# Substitutions in a minibinder designed against the protease Prp

The target is the ribosomal processing cysteine protease Prp from Desulfuribacillus.

Target sequence: MVEIKIAKNSLDEIVSLQVNGHAGYADAGQDIVCSAVSILTFNTINSIEHFLKAKLHPEATSLGSLECDFPVLEEVGAQEKMQLLLQSMLFGLRAIEENYKDFIAIKINYV

Starting minibinder: LKEEIIEIIEDNADDDPEDLVEKVIDKMKDWYDENGSSDDEIDELVNELLDFQYDNMLAVYKEHGGSIEVLKVVATAVAAQVIALAAN

Folding the sequences together gives this model.
């Protein structure tokens, strides 16, 4: 099962992402979920870094886990664009969860 | 959009991987141009995101032996992200 932990602040902004459990010997359903989750998460992070010129220091392991913090961006408009990308990423992850409920779990914590 | 993406994948499953993934990405770009934000910066951001997704989606599709099941799941997840971007 792929576990996705998203932390939000009191403004409902996404401040961190953790993805665990998509490495190793998965069946076909988990392989598909891992691929879809990886595409959404890595592409969103790369888009934030490239387009908004942010440095996020994502940490990925050989076991396929991912951890990334999303600091507040000070440049005018950048924070709003980053949160647009992150909230849209979450919408995409919820779409995977809807179709693959046994293979993915999304957990939101407020910090 | 999701139904259209699935139809493209099913109708073009015998195409070269590069051509199939290009059709999928082009459909999302065309849809966003018609349905998405008029803000030039947001439009550029979405097009950049989709350019990155072409490379990633192609790699995943090839890595899984050209499985249209894998491509359908990945493409519909990306389509959901694109729809959410248009709603803002």
């Amino acid at each position: 099962m792929v576990e996705i932990k998203i932390a939000k602040n009191s403004l409902d902004e996404i401040v961190s992402l953790q993805v665990n459990g998509h490495a190793g010997y998965a069946d076909a359903g988990q392989d598909i979920v891992c691929s879809a989750v990886s595409i959404l998460t890595f592409n969103t992070i790369n888009s934030i870094e490239h387009f908004l010129k942010a440095k996020l220091h994502p940490e990925a392991t050989s076991l396929g886990s991912l951890e990334c913090d999303f600091p507040v961006l000070e440049e005018v408009g950048a924070q709003e664009k980053m949160q647009l990308l992150l909230q849209s990423m979450l919408f995409g992850l919820r779409a995977i969860e809807e179709n693959y409920k046994d293979f993915i779990a999304i957990k939101i914590n407020y910090v | 959009l999701k139904e259209e993406i699935i139809e493209i994948i099913e109708d073009n499953a015998d195409d070269d991987p590069e051509d199939l993934v290009e059709k999928v990405i082009d459909k999302m770009k065309d849809w966003y141009d018609e349905n998405g934000s008029s803000d030039d910066e947001i439009d550029e951001l979405v097009n950049e995101l989709l350019d990155f997704q072409y490379d990633n989606m192609l790699a995943v599709y090839k890595e899984h032996g050209g499985s249209i099941e894998v491509l359908k799941v990945v493409a519909t997840a990306v389509a959901a992200q694109v729809i959410a971007l248009a709603a803002n």

All structures and outcomes here are computed rather than measured, so each ranking is a prediction of binding.

## L49->F + F52->H

In the starting binder, L49 grazes target N43, S47 and L85, while F52 rests against target S47 and H50. The mutant ranks lower. F49 packs on target N43, but H52 only brushes that residue, and binder N56 and A80 lose their packing on target I39 and F91. The new ring at 49 may displace its neighbours, although neither substitution is tested alone.

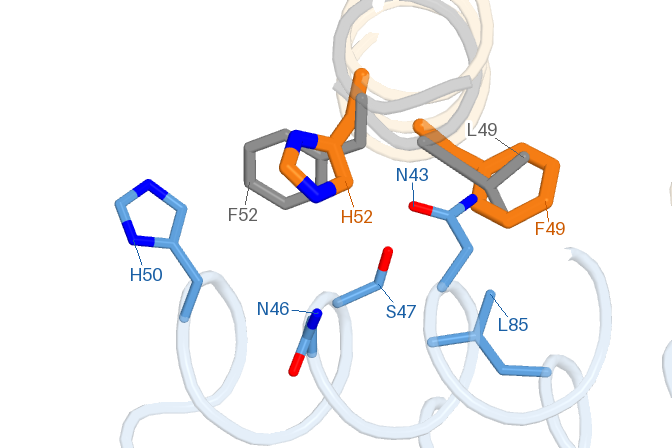
L49->F + F52->H near target N43, S47, H50 and L85, with old side chains gray, new ones orange and target residues blue. Throughout, dashed lines are the polar contacts of just the one model drawn; the discussion ignores those that don't recur across predictions.

## L45->N + A80->G

Binder L45 lies against target F51, K81 and L85, and A80 against target F91. This pair ranks far lower, with no reliable bound pose. Asparagine probably suits the largely nonpolar patch poorly, and glycine may loosen the binder's fourth helix.

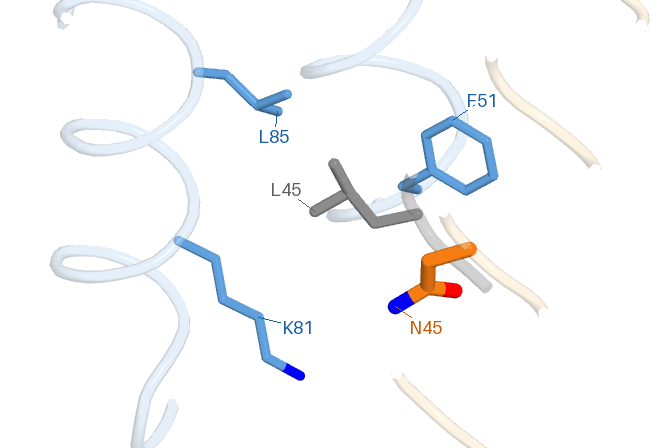
L45->N beside target F51, K81 and L85.

## K2->R + E44->D

Binder K2 lightly touches target A95, and E44 leans on target F51. The ranking is essentially unchanged, so the starting design is kept. Neither new residue holds a steady contact. Binder V70 gains target I32, while H64 and V74 lose target S35. Both substitutions preserve charge, and the original contacts appear dispensable.

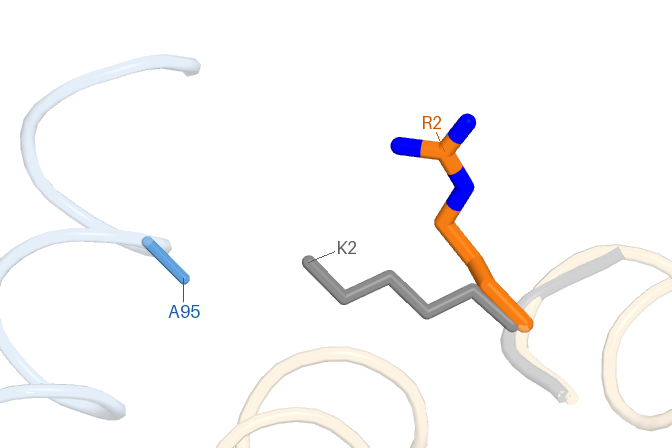
K2->R near target A95.

## Q53->G + Q81->G

Binder Q53 hydrogen-bonds to target N43 and the backbone of I39. Binder Q81 packs on target L40 and S88 and hydrogen-bonds to T44 and S88. With both replaced, the design ranks far lower and cannot be placed with confidence. Glycine offers no side chain for these interactions and likely weakens both contacting helices.

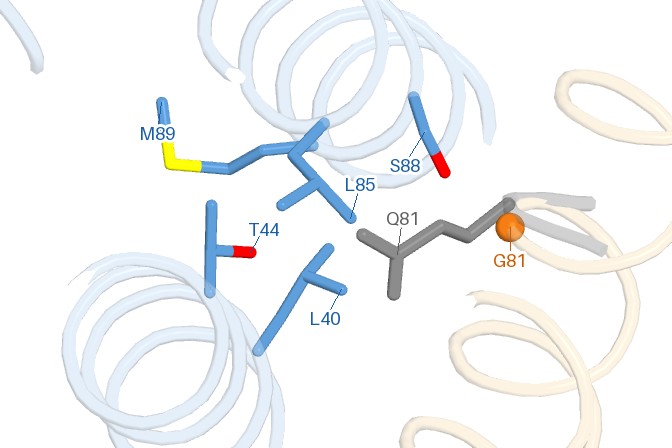
Q81->G with target L40, T44, S88 and M89.

## L45->M + F52->T + A77->K + L85->W

Binder L45 and F52 cover the region around target F51 and H50, A77 meets target L40 and I96, and binder L85 meets target L84 and S88. The result ranks far lower, and its pose is uncertain. Charged lysine in a tight nonpolar site and bulky tryptophan are plausible causes, but the four effects cannot be separated.

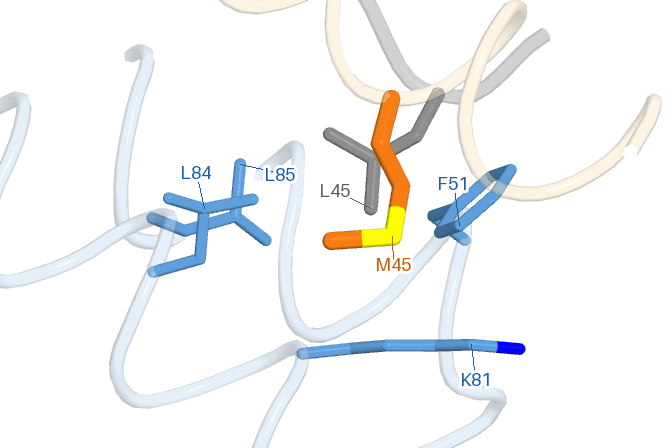
L45->M among target F51, K81, L84 and L85.

## I42->E + L49->Y

Binder I42 packs against target K81 and L84, while L49 sits loosely by target N43, S47 and L85. Again the mutant ranks far lower, without a dependable pose. Glutamate could in principle pair with the lysine, but it would also put charge beside a leucine, and tyrosine may be too bulky for position 49.

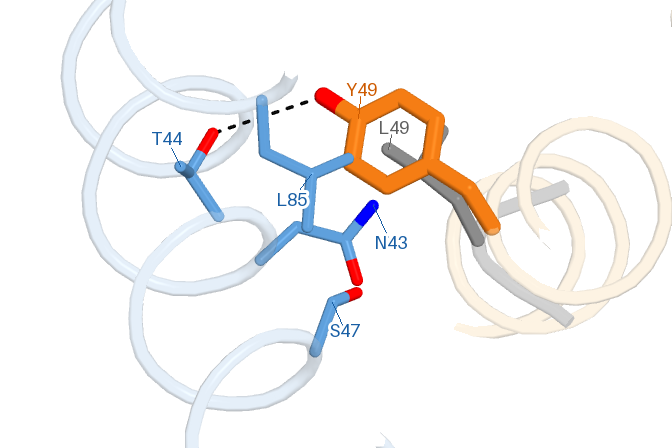
L49->Y facing target N43, T44, S47 and L85.

## L45->Y + L49->V + F52->I + A77->M

Binder L45, L49 and F52 line the target surface around S47, F51 and L85, and A77 faces target L40 and I96. This combination ranks far lower and yields no trustworthy complex. The new side chains are all largely hydrophobic, which suggests a problem of shape, perhaps crowding at 45 or 77.

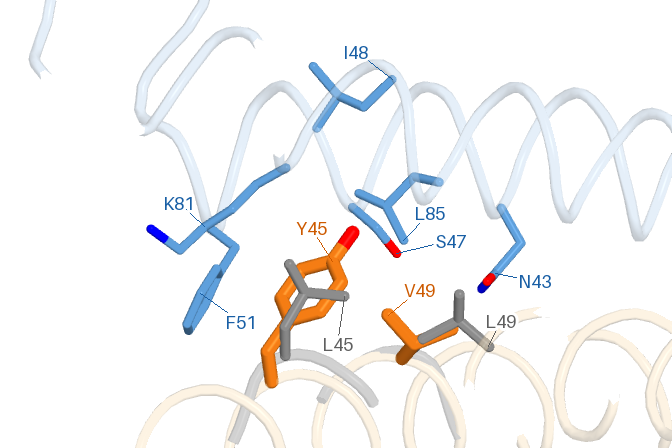
L45->Y + L49->V, laid onto the earlier design's pose, near target N43, S47, F51 and L85.

## V73->H + L85->T

Binder V73 contacts target I32 and Y100, and binder L85 contacts target L84 and S88. The mutant ranks far below the starting design, with no clear placement on the target. Both substitutions add polarity, probably weakening nonpolar packing at opposite ends of the fourth helix.

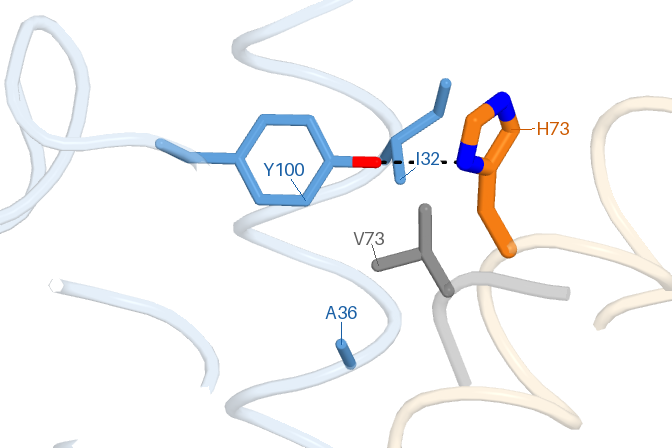
V73->H with target I32, A36 and Y100.

## L45->I + Q53->Y

Binder L45 touches target F51, K81 and L85, while Q53 bonds to target N43 and the I39 backbone. The mutant ranks higher and becomes the best design so far. I45 retains target F51 and L85, and Y53 trades the hydrogen bonds for packing across target I39, L40 and N43. Binder L49, V70 and Q81 gain target N43, I32 and M89, respectively, though contacts with target S35 and K81 are lost. The ring's broad coverage may drive the gain, but I45 could contribute.

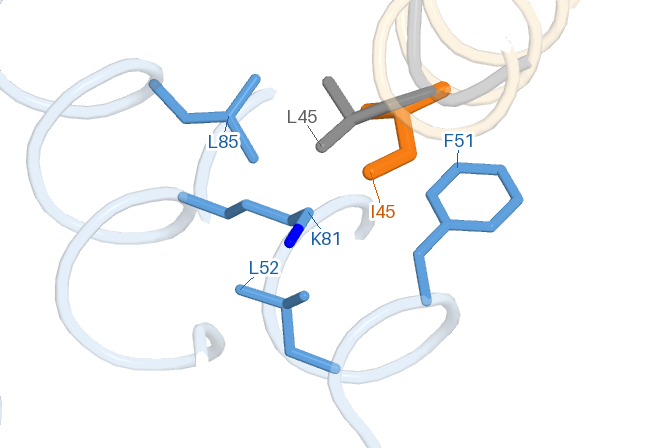
L45->I beside target F51, L52, K81 and L85.

## L49->M + V70->L

Binder L49 now packs on target N43, and V70 on target I32. This mutant also ranks higher, and both substitutions are carried forward. M49 lightly touches target N43, S47, F51 and L85, while L70 stays on I32. Binder A77 gains target G92 as N56 loses target I39. Flexible methionine and longer leucine may fit more comfortably, though the contacts do not clearly explain the improvement.

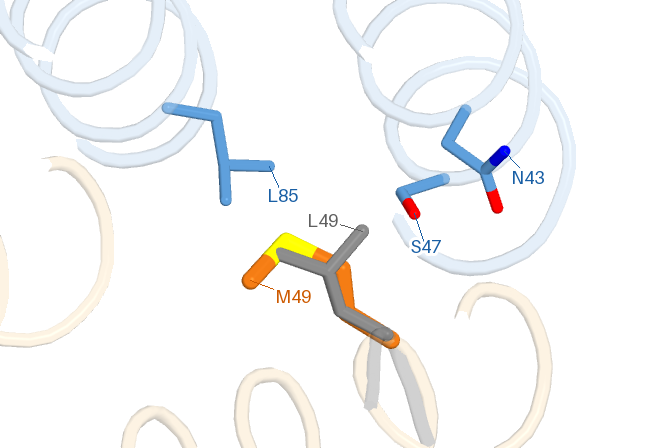
L49->M near target N43, S47 and L85.

## I42->V + Y53->V

Binder I42 rests on target L84, and Y53 spans target I39, L40 and N43. The double mutant ranks far lower. V42 touches both target K81 and L84, but V53 reaches only N43, and binder A77 loses target L40 and G92. Although binder Q81 picks up L40, the missing ring is the likelier source of the drop.

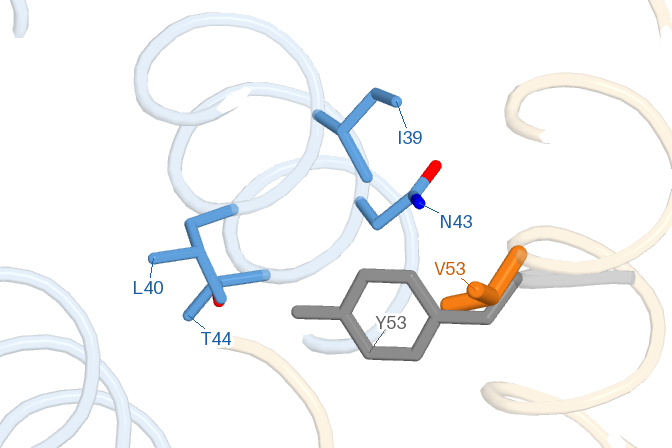
Y53->V with target I39, L40, N43 and T44.

## E48->R + L85->M

Binder E48 lies on target F51, and binder L85 on target L84, L85 and S88. The mutant ranks about level with the best design so far and is not adopted. Both new residues keep the same partners, and added contacts with target K81 and N46 elsewhere bring no evident benefit. Position 48 seems to tolerate either charge, while methionine probably mimics leucine at 85.

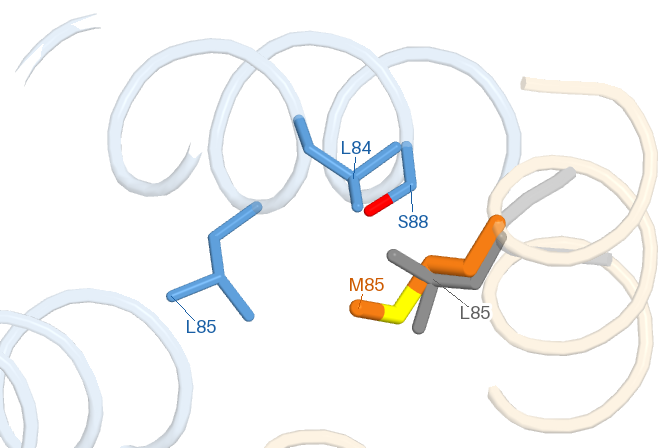
L85->M against target L84, L85 and S88.

## F52->N + V73->I + V74->M + T76->I

Binder F52 packs on target S47, H50 and F51, V73 on I32 and Y100, and V74 on A36 and I39. Binder T76 has no steady partner. Together the substitutions rank higher, giving a new best design so far.

I73 extends to target I96 and N99, M74 keeps A36 and I39, and I76 grazes A95 and N99. N52 only brushes target N43, but binder M49 gains packing on S47 and a backbone hydrogen bond to N43. Binder V60, A77 and Q81 give up some packing. Fuller coverage around position 73 may explain the gain, and the ring at 52 appears unnecessary in this setting.

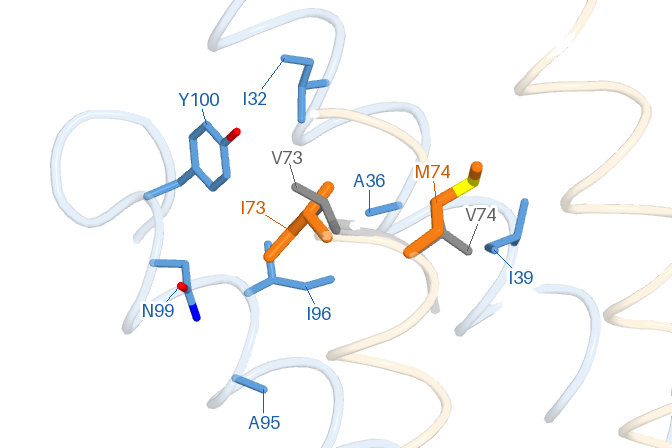
V73->I + V74->M among target I32, A36, I39, I96, N99 and Y100.

## L1->M + N56->S

Binder L1 has no lasting target contact, whereas N56 packs on target I39 in the current model. The mutant ranks higher and is carried forward. M1 likewise makes no steady contact. S56 keeps I39 and hydrogen-bonds to target N43, while binder M49 loses its backbone bond to that residue. Serine's well-placed hydroxyl is the more likely source of the improvement.

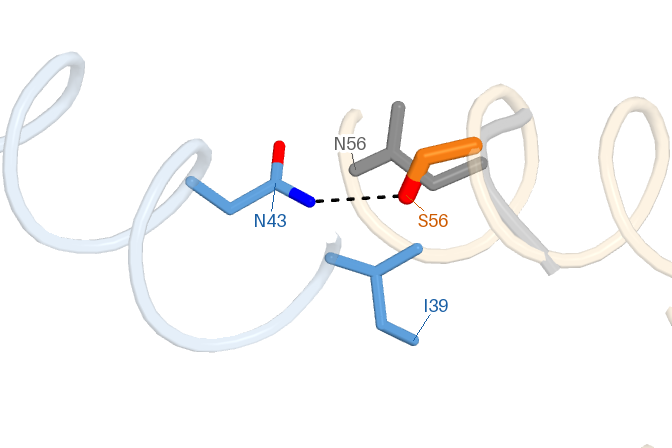
N56->S beside target I39 and N43.

## Y53->F + I73->V

Binder Y53 covers target I39, L40 and N43, and I73 reaches target I32, A36, I96, N99 and Y100. Trimming both ranks lower. F53 keeps all of tyrosine's partners, but V73 retains only I32 and Y100, and the packing of binder A77 and Q81 shifts. This points to isoleucine's extra carbon, without excluding a role for the tyrosine hydroxyl.

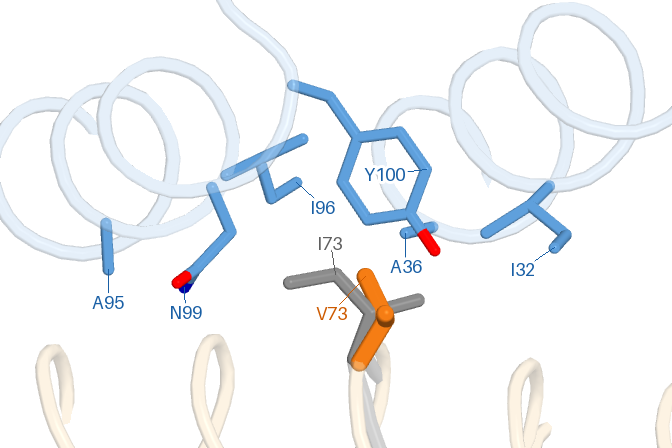
I73->V with target I32, A36, I96, N99 and Y100.

## D39->H + I45->V + A77->S + L85->F

Binder D39 grazes target K81, I45 packs on target F51 and L85, A77 on target G92 and I96, and binder L85 on target L84, L85 and S88. The mutant ranks far lower. H39 has no steady contact and V45 loses target L85, while S77 and F85 keep their partners. These modest changes do not fully explain the drop; a buried hydroxyl at 77 or an awkward ring at 85 may add to it.

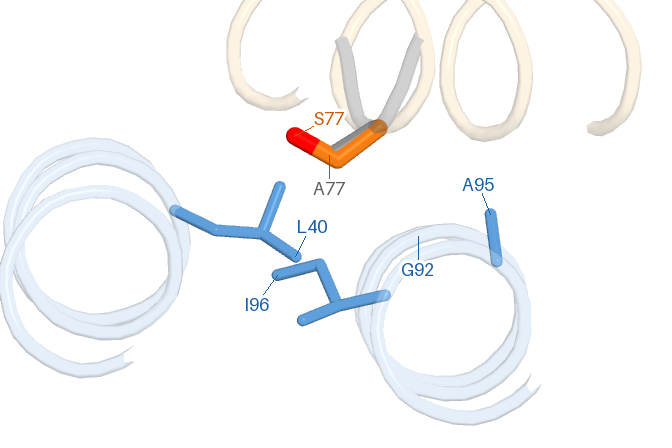
A77->S near target L40, G92, A95 and I96.

## Y53->H + Q81->H

Binder Y53 lies across target I39, L40 and N43, while Q81 packs on target L40 and S88 and hydrogen-bonds to T44 and S88. The histidine pair ranks far lower. H53 bonds to target N43 but loses I39. H81 packs on target L40, T44, S88 and M89, with its hydrogen bonds redirected to the backbone of L85 and M89. Binder M49 and A77 lose packing, suggesting that the new bonds come at the cost of the surrounding fit.

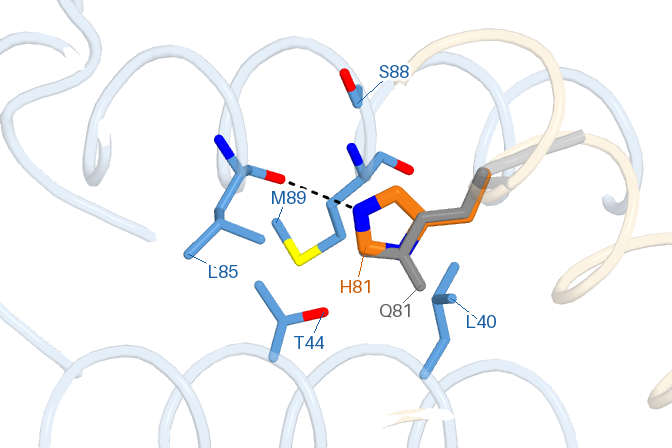
Q81->H among target L40, T44, L85, S88 and M89.

## M49->F + L85->R

Binder M49 contacts target S47 and L85, and binder L85 contacts target L84, L85 and S88. This mutant ranks far lower, leaving no credible pose. Arginine would bring charge against the target's leucines, and a ring at 49 again accompanies a decline, though either could be responsible.

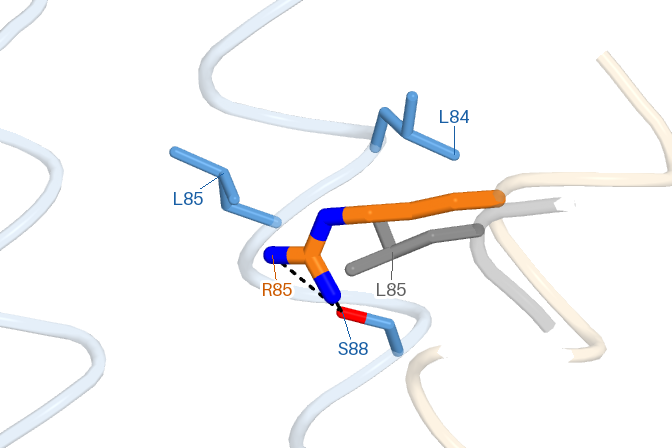
L85->R facing target L84, L85 and S88.

## The final design and what Prp favors

The best design overall carries L1->M + L45->I + L49->M + F52->N + Q53->Y + N56->S + V70->L + V73->I + V74->M + T76->I. It ranks far higher than the start, and its predicted interface is confident.

Final minibinder: MKEEIIEIIEDNADDDPEDLVEKVIDKMKDWYDENGSSDDEIDEIVNEMLDNYYDSMLAVYKEHGGSIELLKIMAIAVAAQVIALAAN

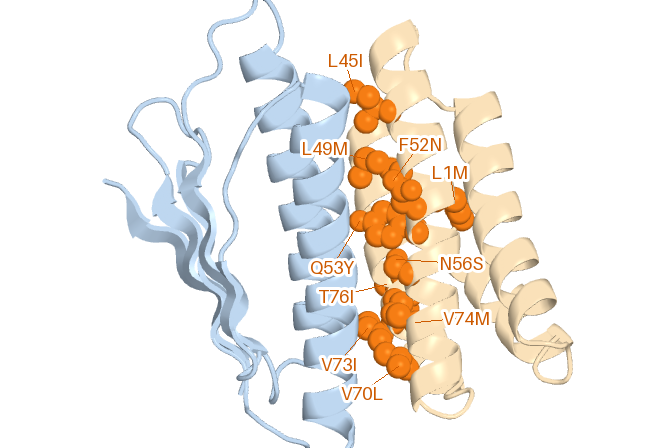
The final complex, with the target pale blue, the binder pale orange and side chains that differ from the start as orange spheres.

The predictions favor a mostly nonpolar face on the binder's third and fourth helices. On the third, they favor isoleucine at 45 against target F51 and L85, flexible methionine at 49, and tyrosine at 53 across target I39, L40 and N43. On the fourth, L70, I73 and M74 cover the patch around target I32, A36 and I39, with I73 extending to I96, N99 and Y100. Small alanine suits position 77 against target G92 and I96, and leucine or methionine suits 85.

The favored polar contacts are specific: serine at 56 bonding to target N43, and glutamine at 81 bonding to target T44 and S88. The final model also has a salt bridge from binder E41 to target K81 and a hydrogen bond from binder H64 to target D31, though neither binder position is varied. Binder positions 2, 44 and 48 appear more forgiving.

The predictions disfavor rings at 49, small side chains at 53, replacement of A77 or Q81, and polar or aromatic residues at 45, 73 and 85. Because every mutant combines substitutions, these preferences remain inferences from groups of changes.